User: The target is a helix-turn-helix transcriptional regulator from Burkholderiales, and the binder is a nanobody. Both chains are numbered sequentially from their first residue.
Target: MLREERKKLRNEPPKNLTAHEYAIAIEVALKREIGASRHAVKTLCKLTNASERTVQNWLAGVRGPSAVHLILLAQNFSSVRSTIMFLSGQEGQYAVGSEIIVDLLFEAIALLTQQ
Starting nanobody, the first reference: QVQLQESGGGLVQAGGSLRLSCAASGNISGIIATGWYRQAPGKERELVASIRSDGSTNYADSVKGRFTISRDNAKNTVYLQMNSLKPEDTAVYYCAARAFEYDSSTDKFTPKSDYWGQGTQVTVSS

A model of the two together, with the target as the first chain:
Amino acid sequence: MLREERKKLRNEPPKNLTAHEYAIAIEVALKREIGASRHAVKTLCKLTNASERTVQNWLAGVRGPSAVHLILLAQNFSSVRSTIMFLSGQEGQYAVGSEIIVDLLFEAIALLTQQ
Amino acid sequence: QVQLQESGGGLVQAGGSLRLSCAASGNISGIIATGWYRQAPGKERELVASIRSDGSTNYADSVKGRFTISRDNAKNTVYLQMNSLKPEDTAVYYCAARAFEYDSSTDKFTPKSDYWGQGTQVTVSS
């Protein structure tokens, strides 16, 4: 492993996400969380009210979910929420903001309960 | 994990042609781009050509019009057709792939992983 190899590969991908790259990102997220079995297909159909063909296309990386289906998936899967944050460029910013709010809430609770 | 195996390198006369192959195996479903890099002795590694999952391609200026990258999805193989070869094309050619991965142990989407083949020597004699 060479130092120069790592530096050249560090080039940021273009910010123009393609529809096919989006489809692959969602496929990876869903497969890691729920798999691609017949049971997974049925579960995703129930959660989204999408057809089996539509869900199979998501799990094969052929076509990404529509906006409404994506929201329904995000409501049910942390992997999908994490993927959306990565693709939108908000991953680190979102995590930091949530931690600060949680810390402030815990501090307020401690003060109110006279710990 | 993604494993990449290059083949097709060798010795060729200037003006000749070679076709490099890069076969991908393992957990390949997350691959979003595959490309060829080269490194000549005493020089930095440089991108030669890449192909994205949607089929779009990118070439270094030094190889445009002479080299063609293509993909056979049924074989999970990416090819680099190298025509009108010059002594300046002499280098070790590396296949590399970029993939999206989700790390369930940390519950985070990993932005990408870069995978490399071991390289294949291309030598163009004058």
């Amino acid at each position: 492993m060479l130092r120069e190899e790592r530096k050249k590969l560090r080039n940021e991908p273009p910010k123009n996400l393609t529809a096919h790259e989006y489809a692959i990102a969602i496929e990876v997220a869903l497969k890691r969380e729920i798999g691609a079995s017949r049971h997974a297909v049925k579960t995703l159909c129930k959660l989204t009210n999408a057809s089996e063909r539509t869900v199979q296309n998501w799990l094969a990386g052929v076509r990404g979910p529509s906006a409404v289906h994506l929201i329904l998936l995000a409501q049910n899967f942390s992997s999908v929420r994490s993927t959306i944050m990565f693709l939108s460029g908000q991953e680190g910013q979102y995590a930091v903001g949530s931690e600060i709010i949680v810390d402030l809430l815990f501090e307020a609770i401690a003060l109110l309960t006279q710990q | 994990q993604v494993q990449l195996q290059e083949s097709g390198g060798g010795l060729v006369q200037a003006g000749g042609s070679l076709r490099l192959s890069c076969a991908a195996s393992g957990n390949i479903s997350g691959i979003i781009a595959t490309g060829w890099y080269r490194q000549a002795p005493g020089k930095e590694r440089e991108l030669v050509a890449s192909i994205r999952s949607d089929g779009s391609t990118n070439y270094a200026d030094s190889v445009k019009g002479r080299f063609t990258i293509s993909r056979d999805n049924a074989k999970n193989t990416v090819y680099l057709q190298m025509n009108s070869l010059k002594p300046e094309d002499t280098a070790v050619y590396y296949c590399a792939a970029r993939a999206f991965e989700y790390d369930s142990s940390t519950d985070k989407f990993t932005p990408k992983s870069d995978y490399w083949g071991q390289g294949t020597q291309v030598t163009v004699s004058s």

Reply: All structures and binding effects discussed here are computed by a structure prediction model; none has been measured in a laboratory.

User: Take the double mutant S29D (CDR1) plus S53M (CDR2). Does it weaken the interaction between the binder and the target?

Reply: Yes, the predicted interaction weakens, so the reference stays. S29 only grazes target residues I24, E27 and K31, and S53 sits lightly near H20, E21 and I24. The mutant gives no reliable pose. An acid near E27 could be repelled, but the two mutations came together, so neither can be blamed alone.

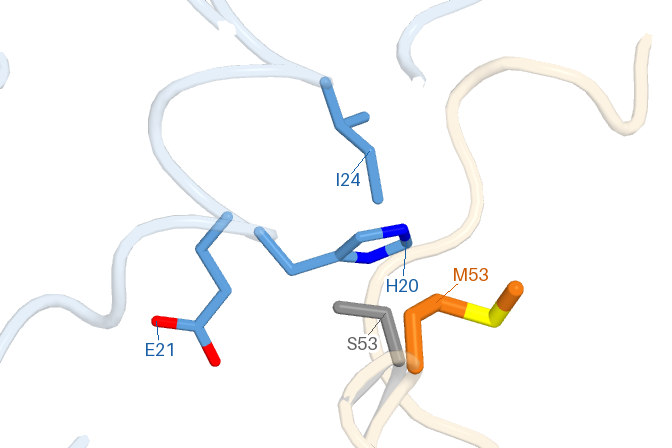
S53M near target residues H20, E21 and I24, with the old side chain gray, the new one orange and the target's residues blue. Throughout, dashed lines are the polar contacts of just the one model drawn; the text goes by what most predictions agree on, which may be fewer bonds.

User: I only have budget for variants that improve binding. Does S104T plus F109M, both in CDR3, qualify?

Reply: It qualifies; predicted binding goes up, and this mutant becomes the reference. F109 packs against the target's A25, T83 and F86, with a backbone hydrogen bond to S82. M109 loses that bond but spreads over A25, V28, A29, T83 and F86, while T104 now packs on R32. Methionine's flexible, greasy chain probably suits this nonpolar patch, though the gain belongs to the pair.

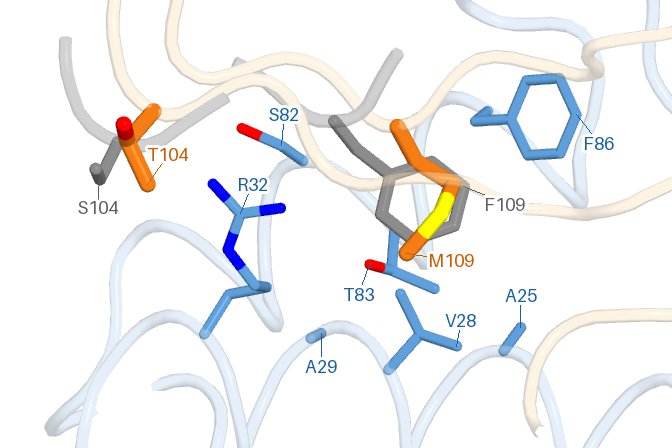
F109M and S104T beside target residues A25, V28, A29, R32, S82, T83 and F86.

User: For binding to the target, is the R52N variant, in CDR2, an upgrade or a downgrade?

Reply: A downgrade, by prediction; the reference is kept. The side chain of R52 forms a salt bridge with the target's E21 and a hydrogen bond to the backbone of N16. N52 holds no steady contact, and neighbouring S53 loses its hydrogen bond to H20. The likely reason is that asparagine is shorter and uncharged, so it cannot replace the salt bridge.

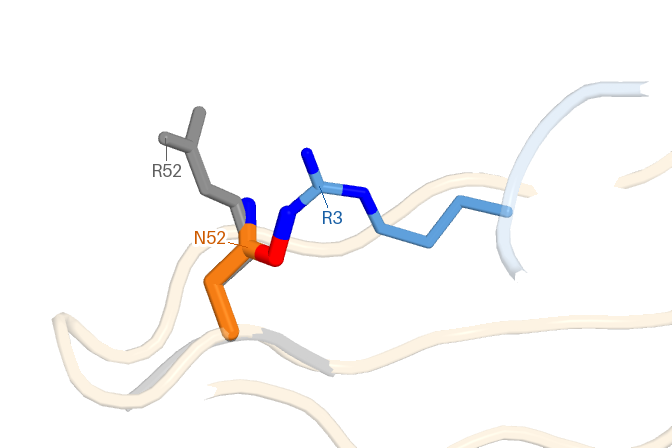
R52N, with target residue R3 drawn.

User: Does Y102F, in CDR3, weaken the interaction?

Reply: No, the predicted interaction is essentially unaffected, and the reference stays. Y102 packs on the target's R32 and S79; F102 does too, and adds V28 and A29. Elsewhere, the binder's D107 gains a salt bridge with R32 but loses a backbone hydrogen bond to S82, and M109 lets go of A29. It seems the ring matters more here than tyrosine's hydroxyl.

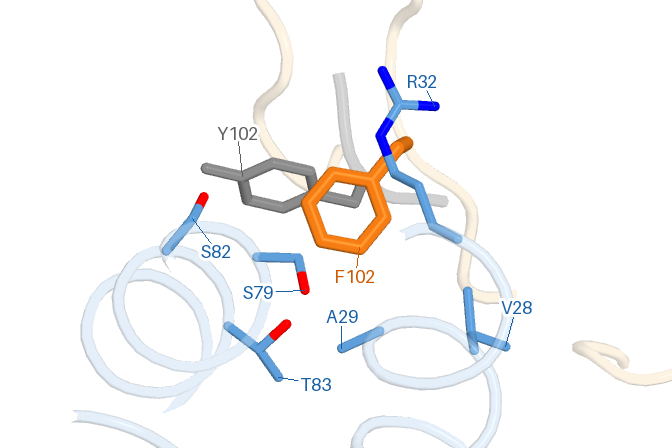
Y102F near target residues V28, A29, R32, S79, S82 and T83.

User: Would F100V plus S113Q, both in CDR3, earn a place in that improvers-only budget?

Reply: It wouldn't; predicted binding goes down, and the reference holds. F100 packs on the target's E21, A25, F86 and L87, whereas S113 has no steady contact. The mutant's pose is too uncertain to read. Valine offers less surface than phenylalanine, which may explain the loss, but S113Q cannot be excluded as a contributor.

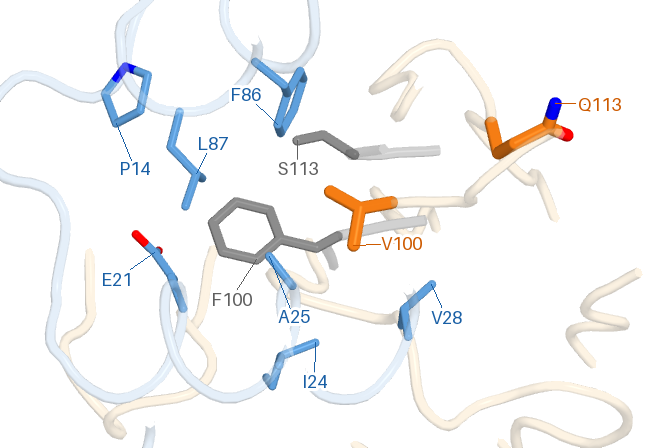
F100V and S113Q, with target residues P14, E21, I24, A25, V28, F86 and L87.

User: Is F100W plus Y102V an upgrade or a downgrade?

Reply: A large downgrade in the predictions, so the reference is unchanged. F100 covers E21, A25, F86 and L87 on the target, and Y102 covers R32 and S79. No trustworthy pose replaces them. Tryptophan keeps an aromatic group but is bulkier, while valine removes the ring at 102. Either could hurt, and this pair cannot separate them.

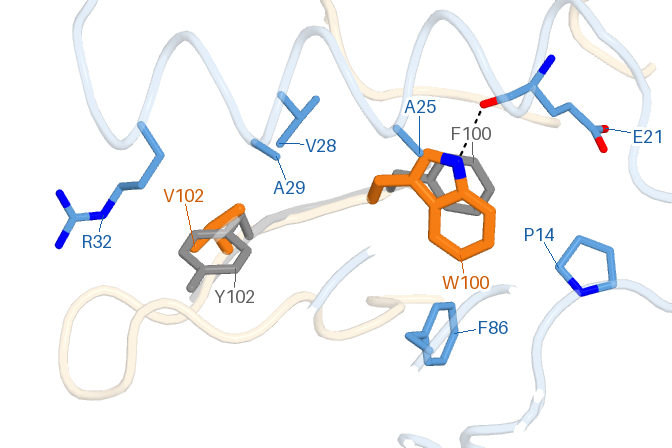
F100W and Y102V near target residues P14, E21, A25, V28, A29, R32 and F86.

User: Back to CDR2: does R52E weaken the interaction?

Reply: Yes, it is predicted to weaken it, and the reference remains. R52 pairs with the target's E21 and hydrogen-bonds to the backbone of N16. Glutamate reverses the charge, so it would probably repel E21 instead of pairing with it. The model settles on no clear pose for the mutant.

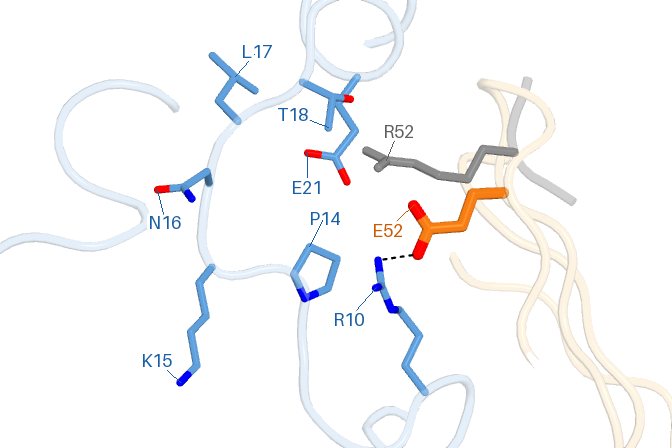
R52E among target residues R10, P14, K15, N16, L17, T18 and E21.

User: Does M109H, in CDR3, qualify as an improver?

Reply: It doesn't; predicted binding drops sharply, and the reference stays. M109 lies against the target's A25, V28, A29, T83 and F86, a mostly nonpolar surface. Histidine is more polar, which probably makes it a poor replacement there. Its own contacts cannot be read with confidence.

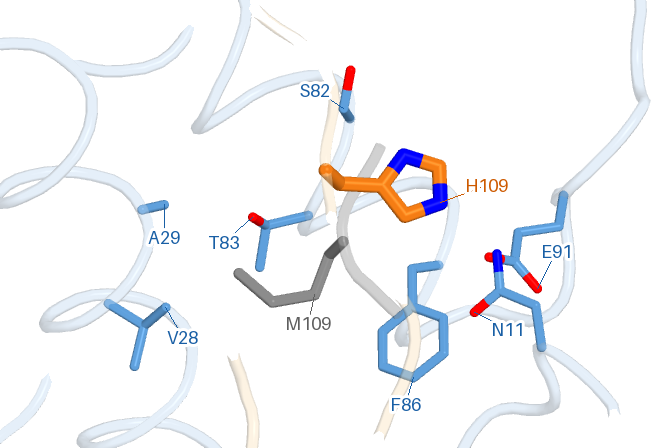
M109H, with target residues N11, V28, A29, S82, T83, F86 and E91.

User: And S29N, in CDR1: upgrade or downgrade?

Reply: Neither; a sideways move by prediction, and the reference is kept. S29 lightly touches the target's I24 and E27. N29 also reaches V28 and K31, but just as lightly. Both side chains are small, polar and uncharged, so little probably changes at this spot.

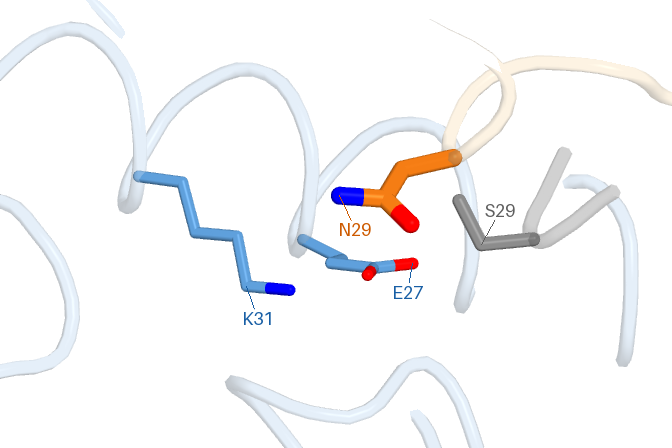
S29N near target residues E27 and K31.

User: Does F100G plus T104E, in CDR3, weaken the interaction?

Reply: Yes, and the predicted loss is large; the reference stands. F100 packs on the target's E21, A25, F86 and L87, and T104 packs on R32. Glycine has no side chain to fill the phenylalanine's place, a plausible cause. Glutamate's charge is opposite to R32's, yet any benefit from that doesn't rescue the pair. The mutant has no dependable pose.

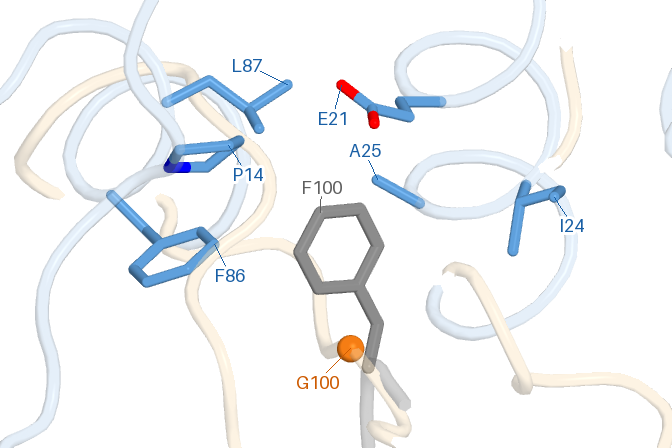
F100G, with target residues P14, E21, I24, A25, F86 and L87.

User: Y102T changes that CDR3 position on its own. Does it fit the improvers-only budget?

Reply: It doesn't; predicted binding falls steeply, and the reference is retained. Y102 packs on the target's R32 and S79. Threonine keeps a hydroxyl but loses the ring, while Y102F did the reverse at no predicted cost. That contrast suggests the aromatic ring is what counts, although the threonine mutant's pose is unclear.

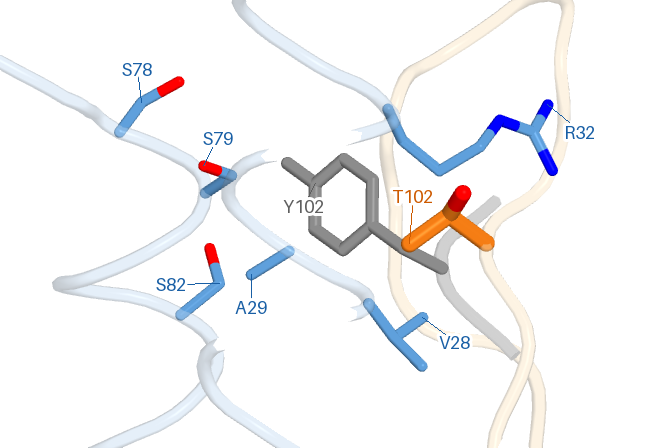
Y102T beside target residues V28, A29, R32, S78, S79 and S82.

User: For binding, is A99V, at the start of CDR3, an upgrade or a downgrade?

Reply: An upgrade, by prediction, and it becomes the reference. Yet neither A99 nor V99 makes a steady contact with the target. The predicted pose shifts, but the contacts don't explain the gain.

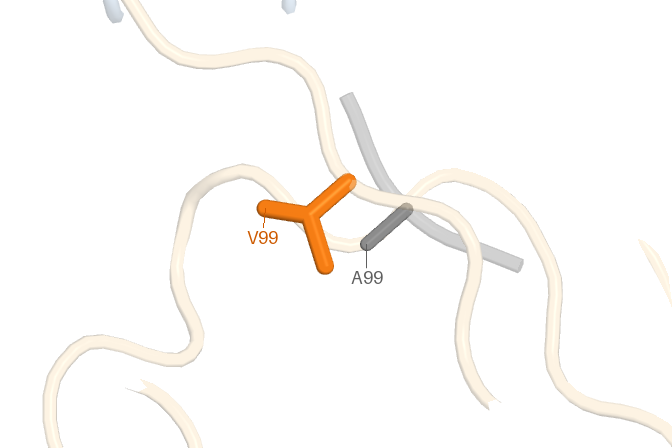
A99V, with no target residue close enough to be drawn.

User: Does S53I, in CDR2, weaken the interaction?

Reply: Yes, the interaction is predicted to weaken, so the reference holds. S53 packs on the target's H20 and hydrogen-bonds to it. I53 still packs there, but its hydrogen bond comes from the backbone. Isoleucine's greasy side chain cannot form such a bond itself, which may account for the loss.

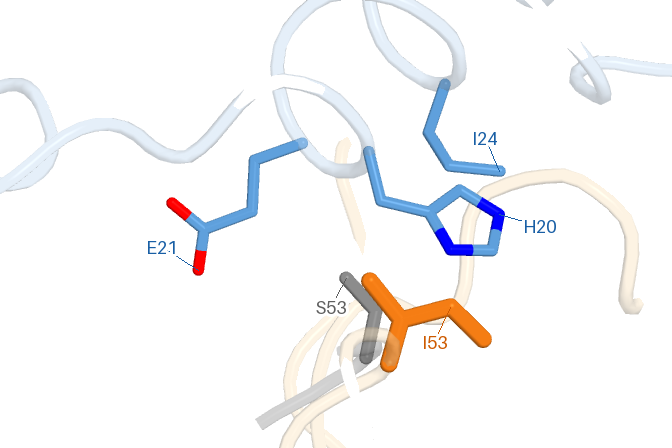
S53I near target residues H20, E21 and I24.

User: Does P111L, late in CDR3, qualify?

Reply: It qualifies; predicted binding goes up, and the mutant becomes the reference. P111 packs on the target's F86. L111 keeps F86, adds P14 and makes a backbone hydrogen bond to N11. Around it, F100 also gains P14, K108 forms a salt bridge with E91, and D54 packs on H20. In exchange, S53 loses its contacts with H20, and M109 leaves A25. Leucine's larger nonpolar side chain probably helps it cover P14 and F86 together.

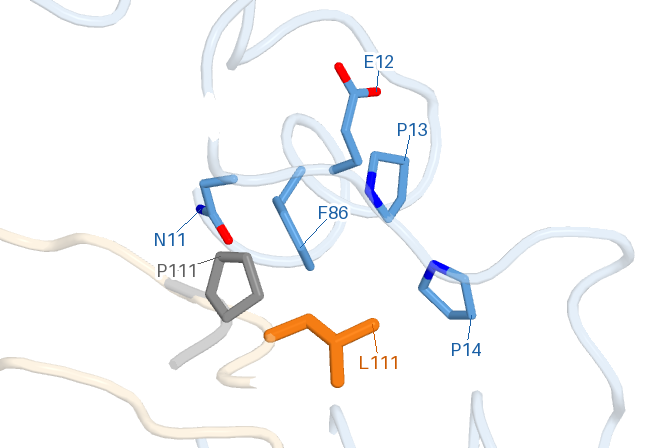
P111L, with target residues N11, E12, P13, P14 and F86.

User: Is D54G (CDR2) plus Y102D (CDR3) an upgrade or a downgrade?

Reply: A severe downgrade, as modelled; the reference is unchanged. D54 packs on the target's H20, and Y102 on A29, R32 and S79. Aspartate could attract R32, but it lacks the ring, and losing that is a likely cause given Y102T. The share due to D54G is unknown, and the pose is unresolved.

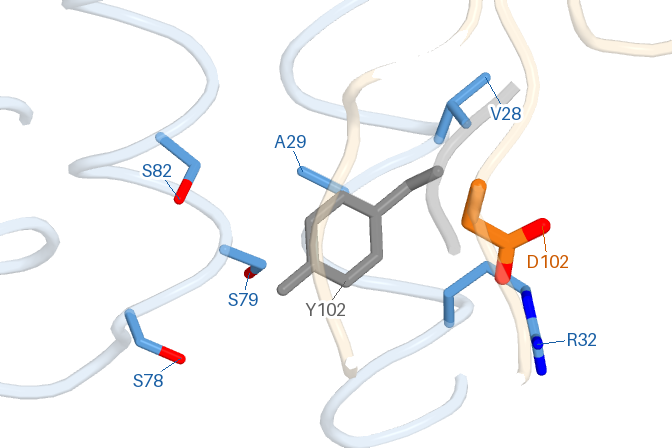
Y102D near target residues V28, A29, R32, S78, S79 and S82.

User: Does D114E, near the end of CDR3, weaken the interaction?

Reply: No, predicted binding is essentially unaffected, and the reference stays. Neither D114 nor E114 holds a steady contact with the target. Elsewhere, S53 regains its packing and hydrogen bond to H20 while D54 loses its packing there. The charge is the same and the site is off the interface, so a flat result is unsurprising.

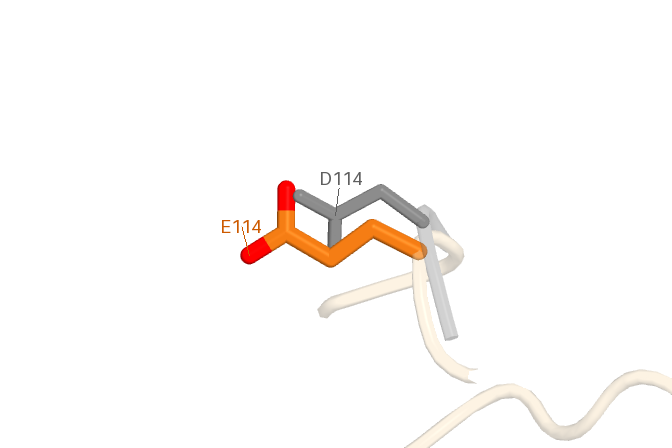
D114E, with no target residue close enough to be drawn.

User: Does F100D plus T104I, both in CDR3, make the improvers-only list?

Reply: It doesn't; predicted binding falls heavily, and the reference stands. F100 packs on the target's P14, E21, I24, A25, F86 and L87, and T104 on R32. Aspartate puts a negative charge near E21 and among nonpolar residues, probably a bad match. T104I's part is unknown, and no firm pose emerges.

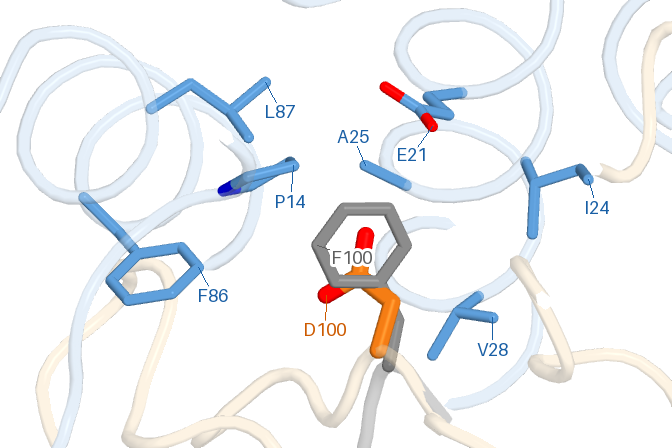
F100D, with target residues P14, E21, I24, A25, V28, F86 and L87.

User: Which design comes out best?

Reply: The current reference, carrying A99V, S104T, F109M and P111L. It is predicted to bind far better than the start, with moderate confidence in its interface.
Best design: QVQLQESGGGLVQAGGSLRLSCAASGNISGIIATGWYRQAPGKERELVASIRSDGSTNYADSVKGRFTISRDNAKNTVYLQMNSLKPEDTAVYYCAARVFEYDTSTDKMTLKSDYWGQGTQVTVSS

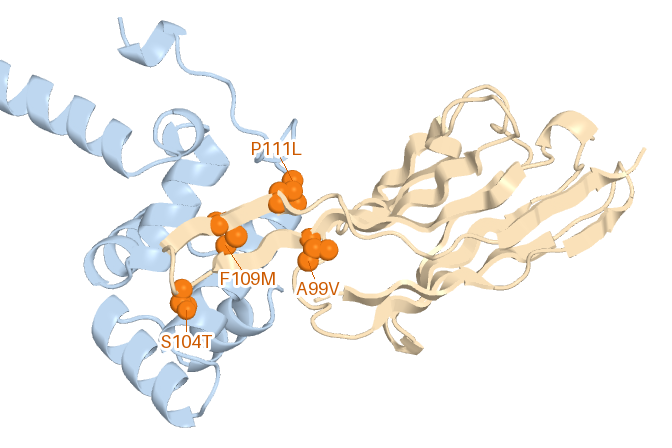
The whole final complex, target pale blue and binder pale orange, with side chains that differ from the start as orange spheres.

User: So what does this target want from a binder?

Reply: The predictions favor a CDR3 that covers the nonpolar surface around A25, V28, A29, F86 and L87. Keep phenylalanine at 100: valine, tryptophan, glycine and aspartate all did worse, though always alongside a second mutation. Keep an aromatic ring at 102, where phenylalanine matches tyrosine and threonine alone fails badly. At 109, use flexible, nonpolar methionine and avoid histidine; at 111, leucine is favored over proline.

In CDR2, keep a positive charge at 52 to pair with E21, since both asparagine and glutamate cost binding. Serine is the safer choice at 53: isoleucine alone hurts, and methionine fell in a pair. Positions 29 and 114 tolerate the mild changes S29N and D114E. Valine at 99 is favored for reasons the contacts don't show, and threonine at 104 arrived with F109M, so its own value remains open.